Engineer: The target is a GntR family regulatory protein from Mycobacteriaceae. Its site is mostly helical and mixes charged side chains with aromatic and aliphatic ones.

The target sequence: MSELYEIRGIGLRSVITDHLFRVGPQTIPDLLDALEYQGFTVAGRPAKTVSDALRWERERGRVRLVRRGKYAPAEMPRTTEQRIHRRAMELRARAGIAAGRDDEHFWDRVALYLD

The starting minibinder, 94 residues long: MTEQEKQEEKAAEEYFEIYRKLAETSPSDLKKYKKLFQKAKKHLKKVYDQYKASGGKSEAFKILIMETAELMDLAKKKIKKAKKDLAKNGGKNQ

The predicted pose of the binder on its target:
């Protein structure tokens, strides 16, 4: 029954911060949906755990609160951004393998880019 | 470390170089975004060929295909936004 990749702590912070920098502002439900799509299960109580991770990232200046319940990318040093993106990519890879994510819609888009 | 693992590491490094340059690019620099889009497309073709050469078995190349395609999507959005912003900033009546 533990088919999904459990994520917490620095890994969770890395994945959600990287996601915000790639897609822009999101709500906690948006982040939870993205995490589930990527193949993650969030430790503990998911909404609280994500909220705590966002607070941590806000305190460090990487994430900003746009309005109640909506978070956006803020700023981070270039070397920090690269490290976070690398960690997020590695974690999404492990979760994608566990979830078997390889949908036909994605591969159709890849095919269009290969032209 | 195997030859395939060396190739996977090199492909990842090339991906990060494109990602880094995209992140550093000024929001108004349409020409640079177009150049980076083409560079990402070229990289995608290369990694796709490497993935096929692995018999469709390399998870590292598969992941890089996914990430490079998303990077192309991001570059496309930046191009669209830069075009829109240029139209607005050129908002002089003829």
């Amino acid at each position: 029954m533990s088919e999904l990749y459990e994520i917490r702590g620095i890994g969770l912070r890395s994945v959600i911060t990287d996601h915000l920098f790639r897609v822009g502002p999101q709500t906690i439900p948006d982040l939870l949906d993205a995490l589930e799509y990527q193949g993650f299960t969030v430790a503990g109580r998911p909404a609280k755990t994500v909220s705590d991770a966002l607070r941590w990232e806000r305190e460090r200046g990487r994430v900003r609160l746009v309005r109640r319940g909506k978070y956006a990318p803020a700023e981070m040093p270039r070397t920090t951004e690269q490290r976070i993106h690398r960690r997020a990519m590695e974690l999404r890879a492990r979760a994608g393998i566990a979830a078997g994510r390889d949908d036909e819609h994605f591969w159709d888009r890849v095919a269009l880019y290969l032209d | 470390m195997t030859e395939q693992e060396k190739q996977e590491e090199k492909a990842a490094e090339e991906y990060f170089e494109i990602y880094r340059k995209l992140a550093e690019t000024s929001p108004s620099d349409l020409k640079k975004y177009k150049k980076l889009f083409q560079k990402a497309k070229k990289h995608l073709k290369k990694v796709y060929d490497q993935y096929k050469a692995s018999g469709g078995k390399s998870e590292a190349f598969k992941i890089l295909i996914m990430e490079t395609a998303e990077l192309m999507d991001l570059a496309k959005k930046k191009i669209k936004k830069a075009k829109k912003d240029l139209a607005k900033n050129g908002g002089k009546n003829q």

Analyst: Every verdict on binding comes from a prediction of the interface, so structures and outcomes alike are computed, not measured. Each mutant is built on and compared with the incumbent, the best design so far.

Engineer: What do I65A and E67R do in the binder's third helix?

Analyst: They are predicted to impair binding, leaving no reliable pose. Binder Ile65 rests against target Trp107 and Val110, while binder Glu67 forms salt bridges with target Arg22 and Arg92. Lost packing, charge repulsion or both could be responsible.

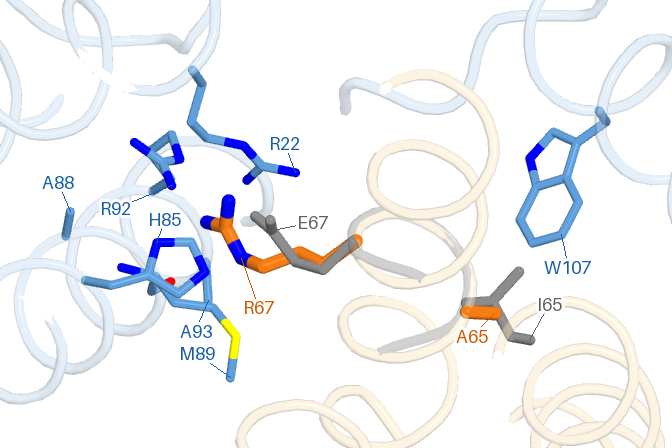
I65A and E67R overlaid on the incumbent's pose, with old side chains gray, new ones orange and target residues, including Arg22, Arg92 and Trp107, blue. Only one of the repeated predictions is pictured each time, with dashes for its possible hydrogen bonds; the text follows the consensus of the predictions, so the two can differ.

Engineer: And L71R with M72E, further along that helix?

Analyst: This pair is also predicted to impair binding. In the incumbent, Leu71 grazes target Arg22 and Met72 lies against target Tyr113. The mutant cannot be placed confidently, but charges may suit these spots less well than nonpolar side chains.

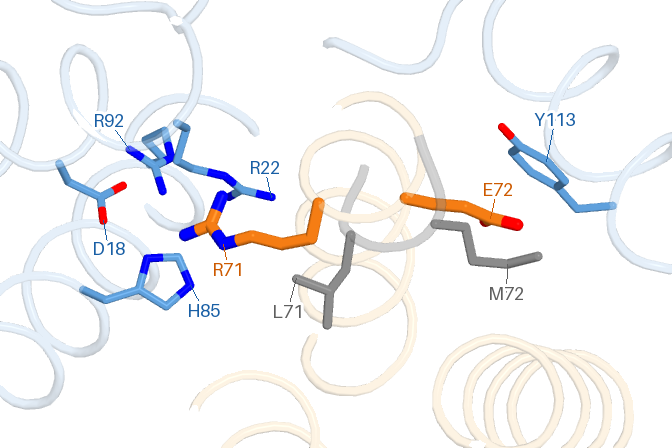
L71R and M72E overlaid on the incumbent's pose near target Arg22 and Tyr113.

Engineer: How does R20K fare in the first helix?

Analyst: It is predicted to impair binding, and the pose becomes uncertain. Binder Arg20 packs against target Arg78 despite their like charges. Lysine keeps the charge, so arginine's flat guanidinium group may be what matters.

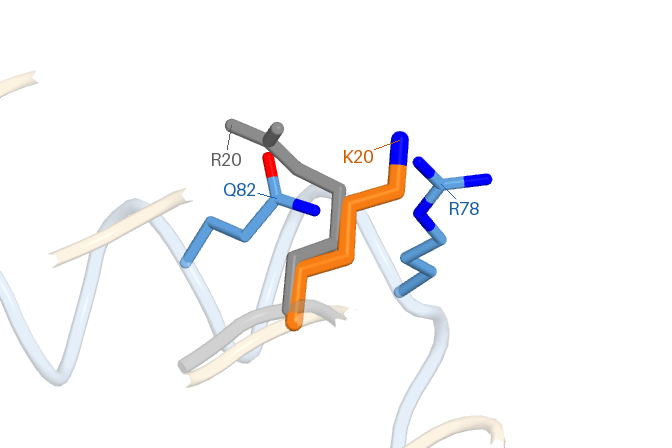
R20K overlaid on the incumbent's pose near target Arg78 and Gln82.

Engineer: What about A23N with E70D?

Analyst: Together they are predicted to impair binding, with no dependable pose. Binder Ala23, in the first helix, has no steady partner, and binder Glu70, in the third, only brushes target Arg22. Such sparse contacts do not explain the result.

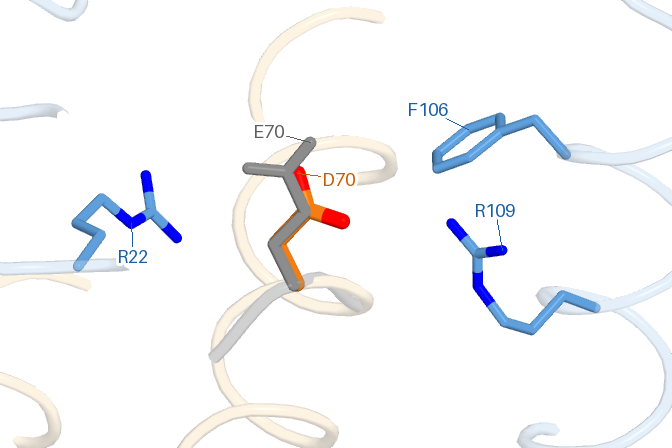
E70D overlaid on the incumbent's pose near target Arg22, Phe106 and Arg109.

Engineer: What happens with K45W in the second helix?

Analyst: Predicted binding is about unchanged. Tryptophan meets target Leu114 as lysine does, while binder Phe37 and Lys76 lose their packing against target Tyr113. The larger ring finds no new partner and is not kept.

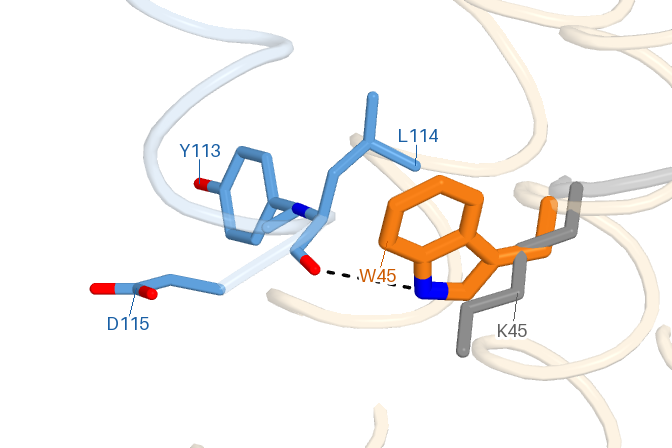
K45W beside target Tyr113, Leu114 and Asp115.

Engineer: And K62G, early in the third helix?

Analyst: Glycine there is predicted to impair binding. Binder Lys62 forms a salt bridge with Asp102 in a target loop and leans on target Trp107. No trustworthy pose emerges, but glycine can supply neither side-chain contact and may also loosen the helix.

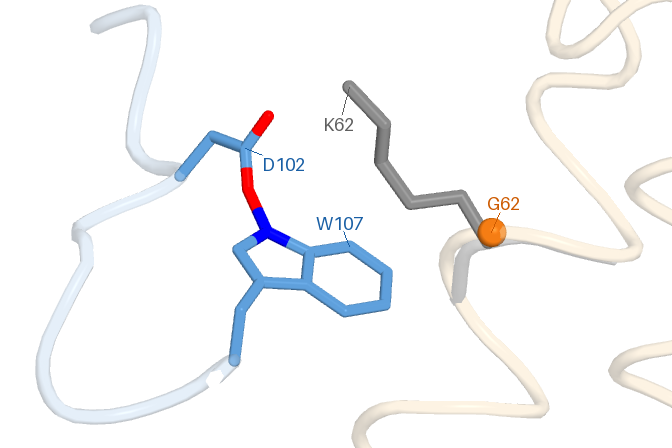
K62G overlaid on the incumbent's pose near target Asp102 and Trp107.

Engineer: What does the charge reversal K76E do?

Analyst: It leaves predicted binding much the same, so the incumbent stays. Binder Lys76, in the third helix, rests on target Tyr113, which glutamate scarcely reaches. That contact appears to contribute little.

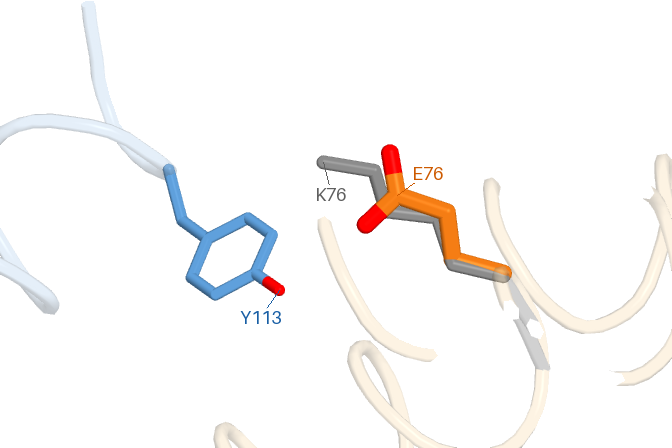
K76E beside target Tyr113, with the old binder overlaid on the new pose.

Engineer: How about I65Y?

Analyst: The mutation is predicted to impair binding, and no convincing pose remains. Tyrosine may be too bulky or polar for isoleucine's place against target Trp107 and Val110. Unlike the earlier paired mutant, this one isolates binder position 65.

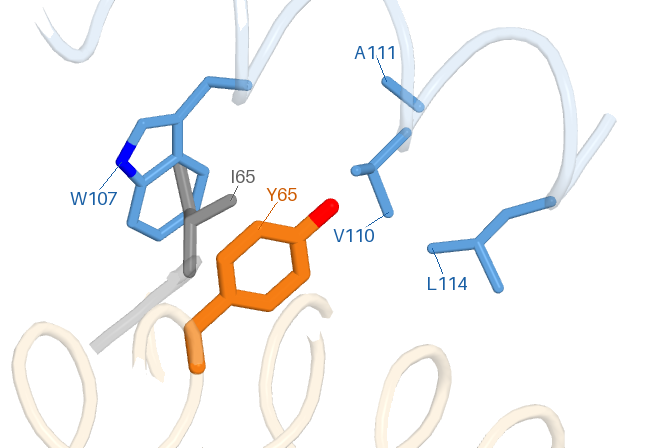
I65Y among target Trp107, Val110, Ala111 and Leu114.

Engineer: What comes of E24H in the first helix?

Analyst: It is predicted to improve binding greatly, and this mutant becomes the incumbent. Binder Glu24 pairs with target Arg78, whereas histidine packs against target Phe21 and hydrogen-bonds to target Glu81. Target Arg78 now engages binder Phe16 and Glu17, and binder Glu9 gains a salt bridge to target Arg86. Histidine's polar ring plausibly suits a spot with both aromatic and acidic neighbours.

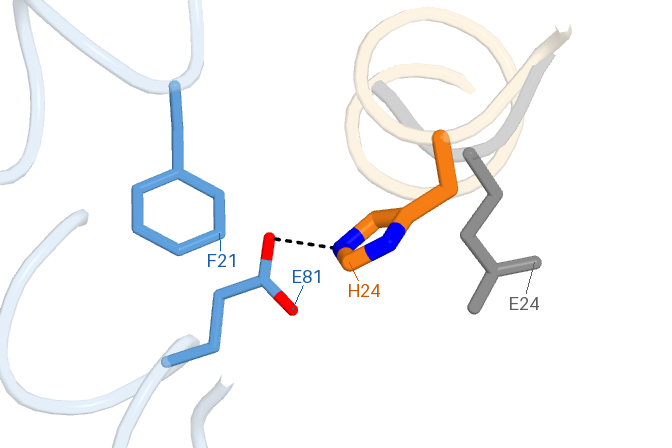
E24H beside target Phe21 and Glu81, with the old binder overlaid on the new pose.

Engineer: And A12W in the same helix?

Analyst: That is predicted to impair binding severely. Binder Ala12 just grazes target Arg86, while tryptophan reaches target Met89 in a shifted pose. Binder Phe16 and Tyr19 find new partners, but binder Glu9 loses its bridge to target Arg86 and binder Tyr15 its packing against target His85. The bulk probably displaces the helix.

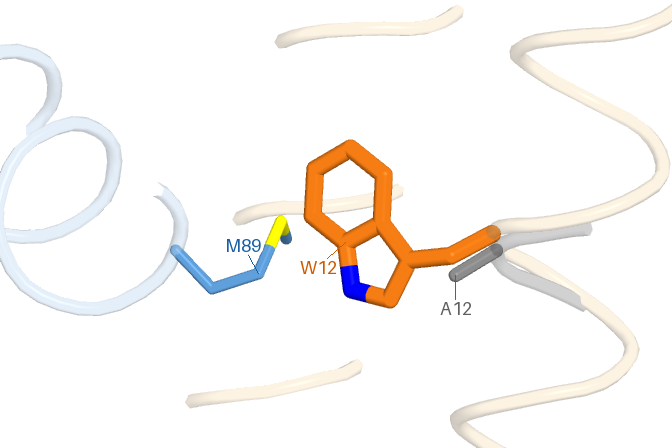
A12W beside target Met89, with the old binder overlaid on the new pose.

Engineer: What about A69V with M72I in the third helix?

Analyst: The pair is predicted to improve binding, and both are carried forward. Binder Ala69 hardly reaches target Tyr113, but valine nestles against target Phe106, Val110 and Tyr113. Isoleucine keeps methionine's contact with that tyrosine, though binder Phe37 loses its own, and binder Glu70 gains a hydrogen bond to target Tyr37. Fuller hydrophobic packing is a likely reason, but neither mutation can be credited alone.

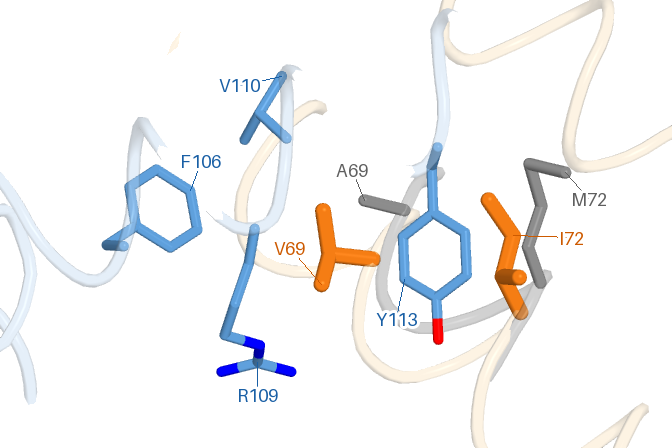
A69V and M72I with target Phe106, Arg109, Val110 and Tyr113.

Engineer: How does E70K compare?

Analyst: It is predicted to impair binding sharply. Binder Glu70 has a salt bridge to target Arg109 as well as its bond to target Tyr37. Lysine packs against that tyrosine and bonds to its backbone, but the bridge is gone. The pose shifts, costing binder Glu9 and Tyr15 contacts, perhaps because target Arg109 repels the new charge.

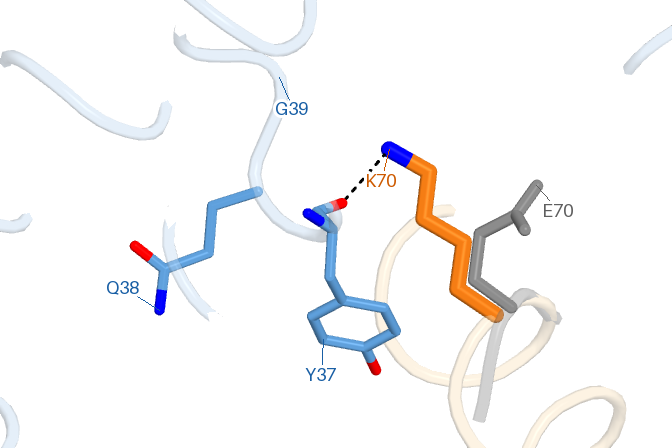
E70K near target Tyr37, Gln38 and Gly39, with the old binder overlaid on the new pose.

Engineer: And Y15E in the first helix?

Analyst: Glutamate is predicted to improve binding, giving a new incumbent. Binder Tyr15 lies against target His85 and Met89. Glutamate gives up the methionine but keeps the histidine contact and adds a hydrogen bond to it, which may suit that polar ring. Binder Ile63 also gains contact with target Glu90. Among several losses is binder Glu70's bond to target Tyr37, which therefore seems dispensable.

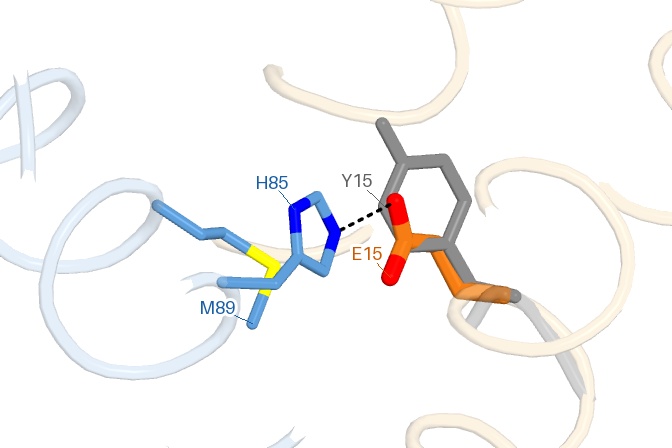
Y15E beside target His85 and Met89.

Engineer: What do L71W and I72R do together?

Analyst: They are predicted to impair binding. Binder position 71 still only skims target Arg22, and arginine meets target Tyr113 as isoleucine does. Binder Tyr19 loses packing against target Asp18, yet the third helix gains contacts, so the contacts offer no clear explanation.

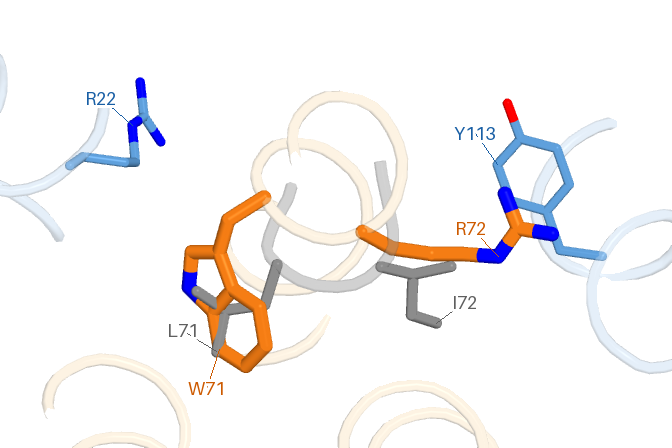
L71W and I72R near target Arg22 and Tyr113.

Engineer: What is the effect of Y19F?

Analyst: Binding is predicted to hold about level, and the incumbent stays. Binder Tyr19, in the first helix, hydrogen-bonds to the side chain and backbone of target Asp18. Phenylalanine loses both bonds but still lies against target Asp18, Arg22 and His85, suggesting that the hydroxyl adds little.

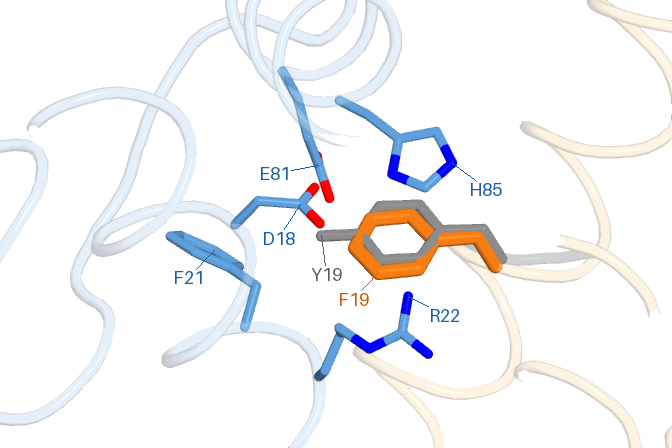
Y19F among target Asp18, Phe21, Arg22, Glu81 and His85.

Engineer: And Y48F with D73Q?

Analyst: They make little difference to predicted binding and are not kept. In the second helix, phenylalanine preserves tyrosine's packing against target Trp107, Val110 and Leu114. In the third, glutamine gives up aspartate's salt bridge to target Arg109 and hydrogen bond to target Tyr113, and binder Val69 loses that tyrosine too. These contacts look expendable, unless the mutations offset each other.

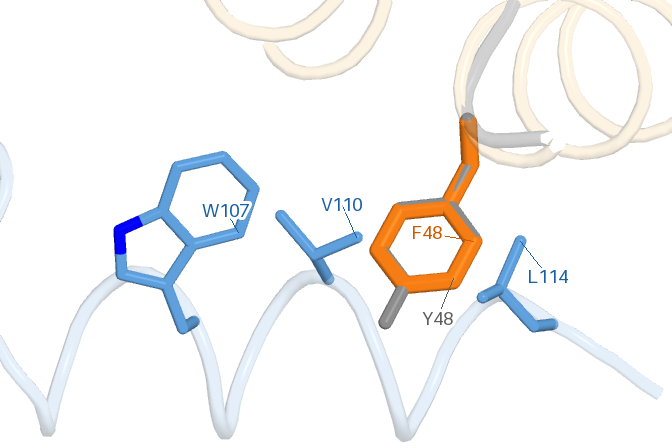
Y48F beside target Trp107, Val110 and Leu114.

Engineer: Which design ranks best overall?

Analyst: The one carrying Y15E, E24H, A69V and M72I, which together are predicted to improve binding greatly over the start.

Its sequence: MTEQEKQEEKAAEEEFEIYRKLAHTSPSDLKKYKKLFQKAKKHLKKVYDQYKASGGKSEAFKILIMETVELIDLAKKKIKKAKKDLAKNGGKNQ

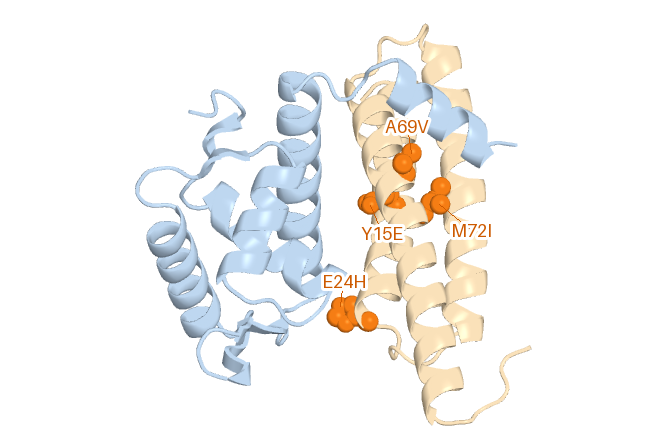
The whole final complex, with the target pale blue, the binder pale orange and side chains that differ from the start as orange spheres.

Engineer: So what does this target want from a binder?

Analyst: The predictions favor nonpolar cover for target Phe106, Trp107, Val110, Tyr113 and Leu114. On the binder, that means isoleucine at 65, valine at 69 paired with isoleucine at 72, and an aromatic ring retained at 48. Along the binder's first helix, they favor histidine at 24 facing target Phe21 and Glu81, glutamate at 15 facing target His85, and arginine over lysine at 20. Either tyrosine or phenylalanine serves at 19.

They also favor keeping complementary charges: binder Lys62 by target Asp102, binder Glu70 near target Arg109 and, less certainly, binder Glu67 by target Arg22 and Arg92. On the binder, they argue against large rings at 12 and 65, glycine at 62 and lysine at 70. Charged residues at 72 look unfavorable too, though that rests only on paired mutations.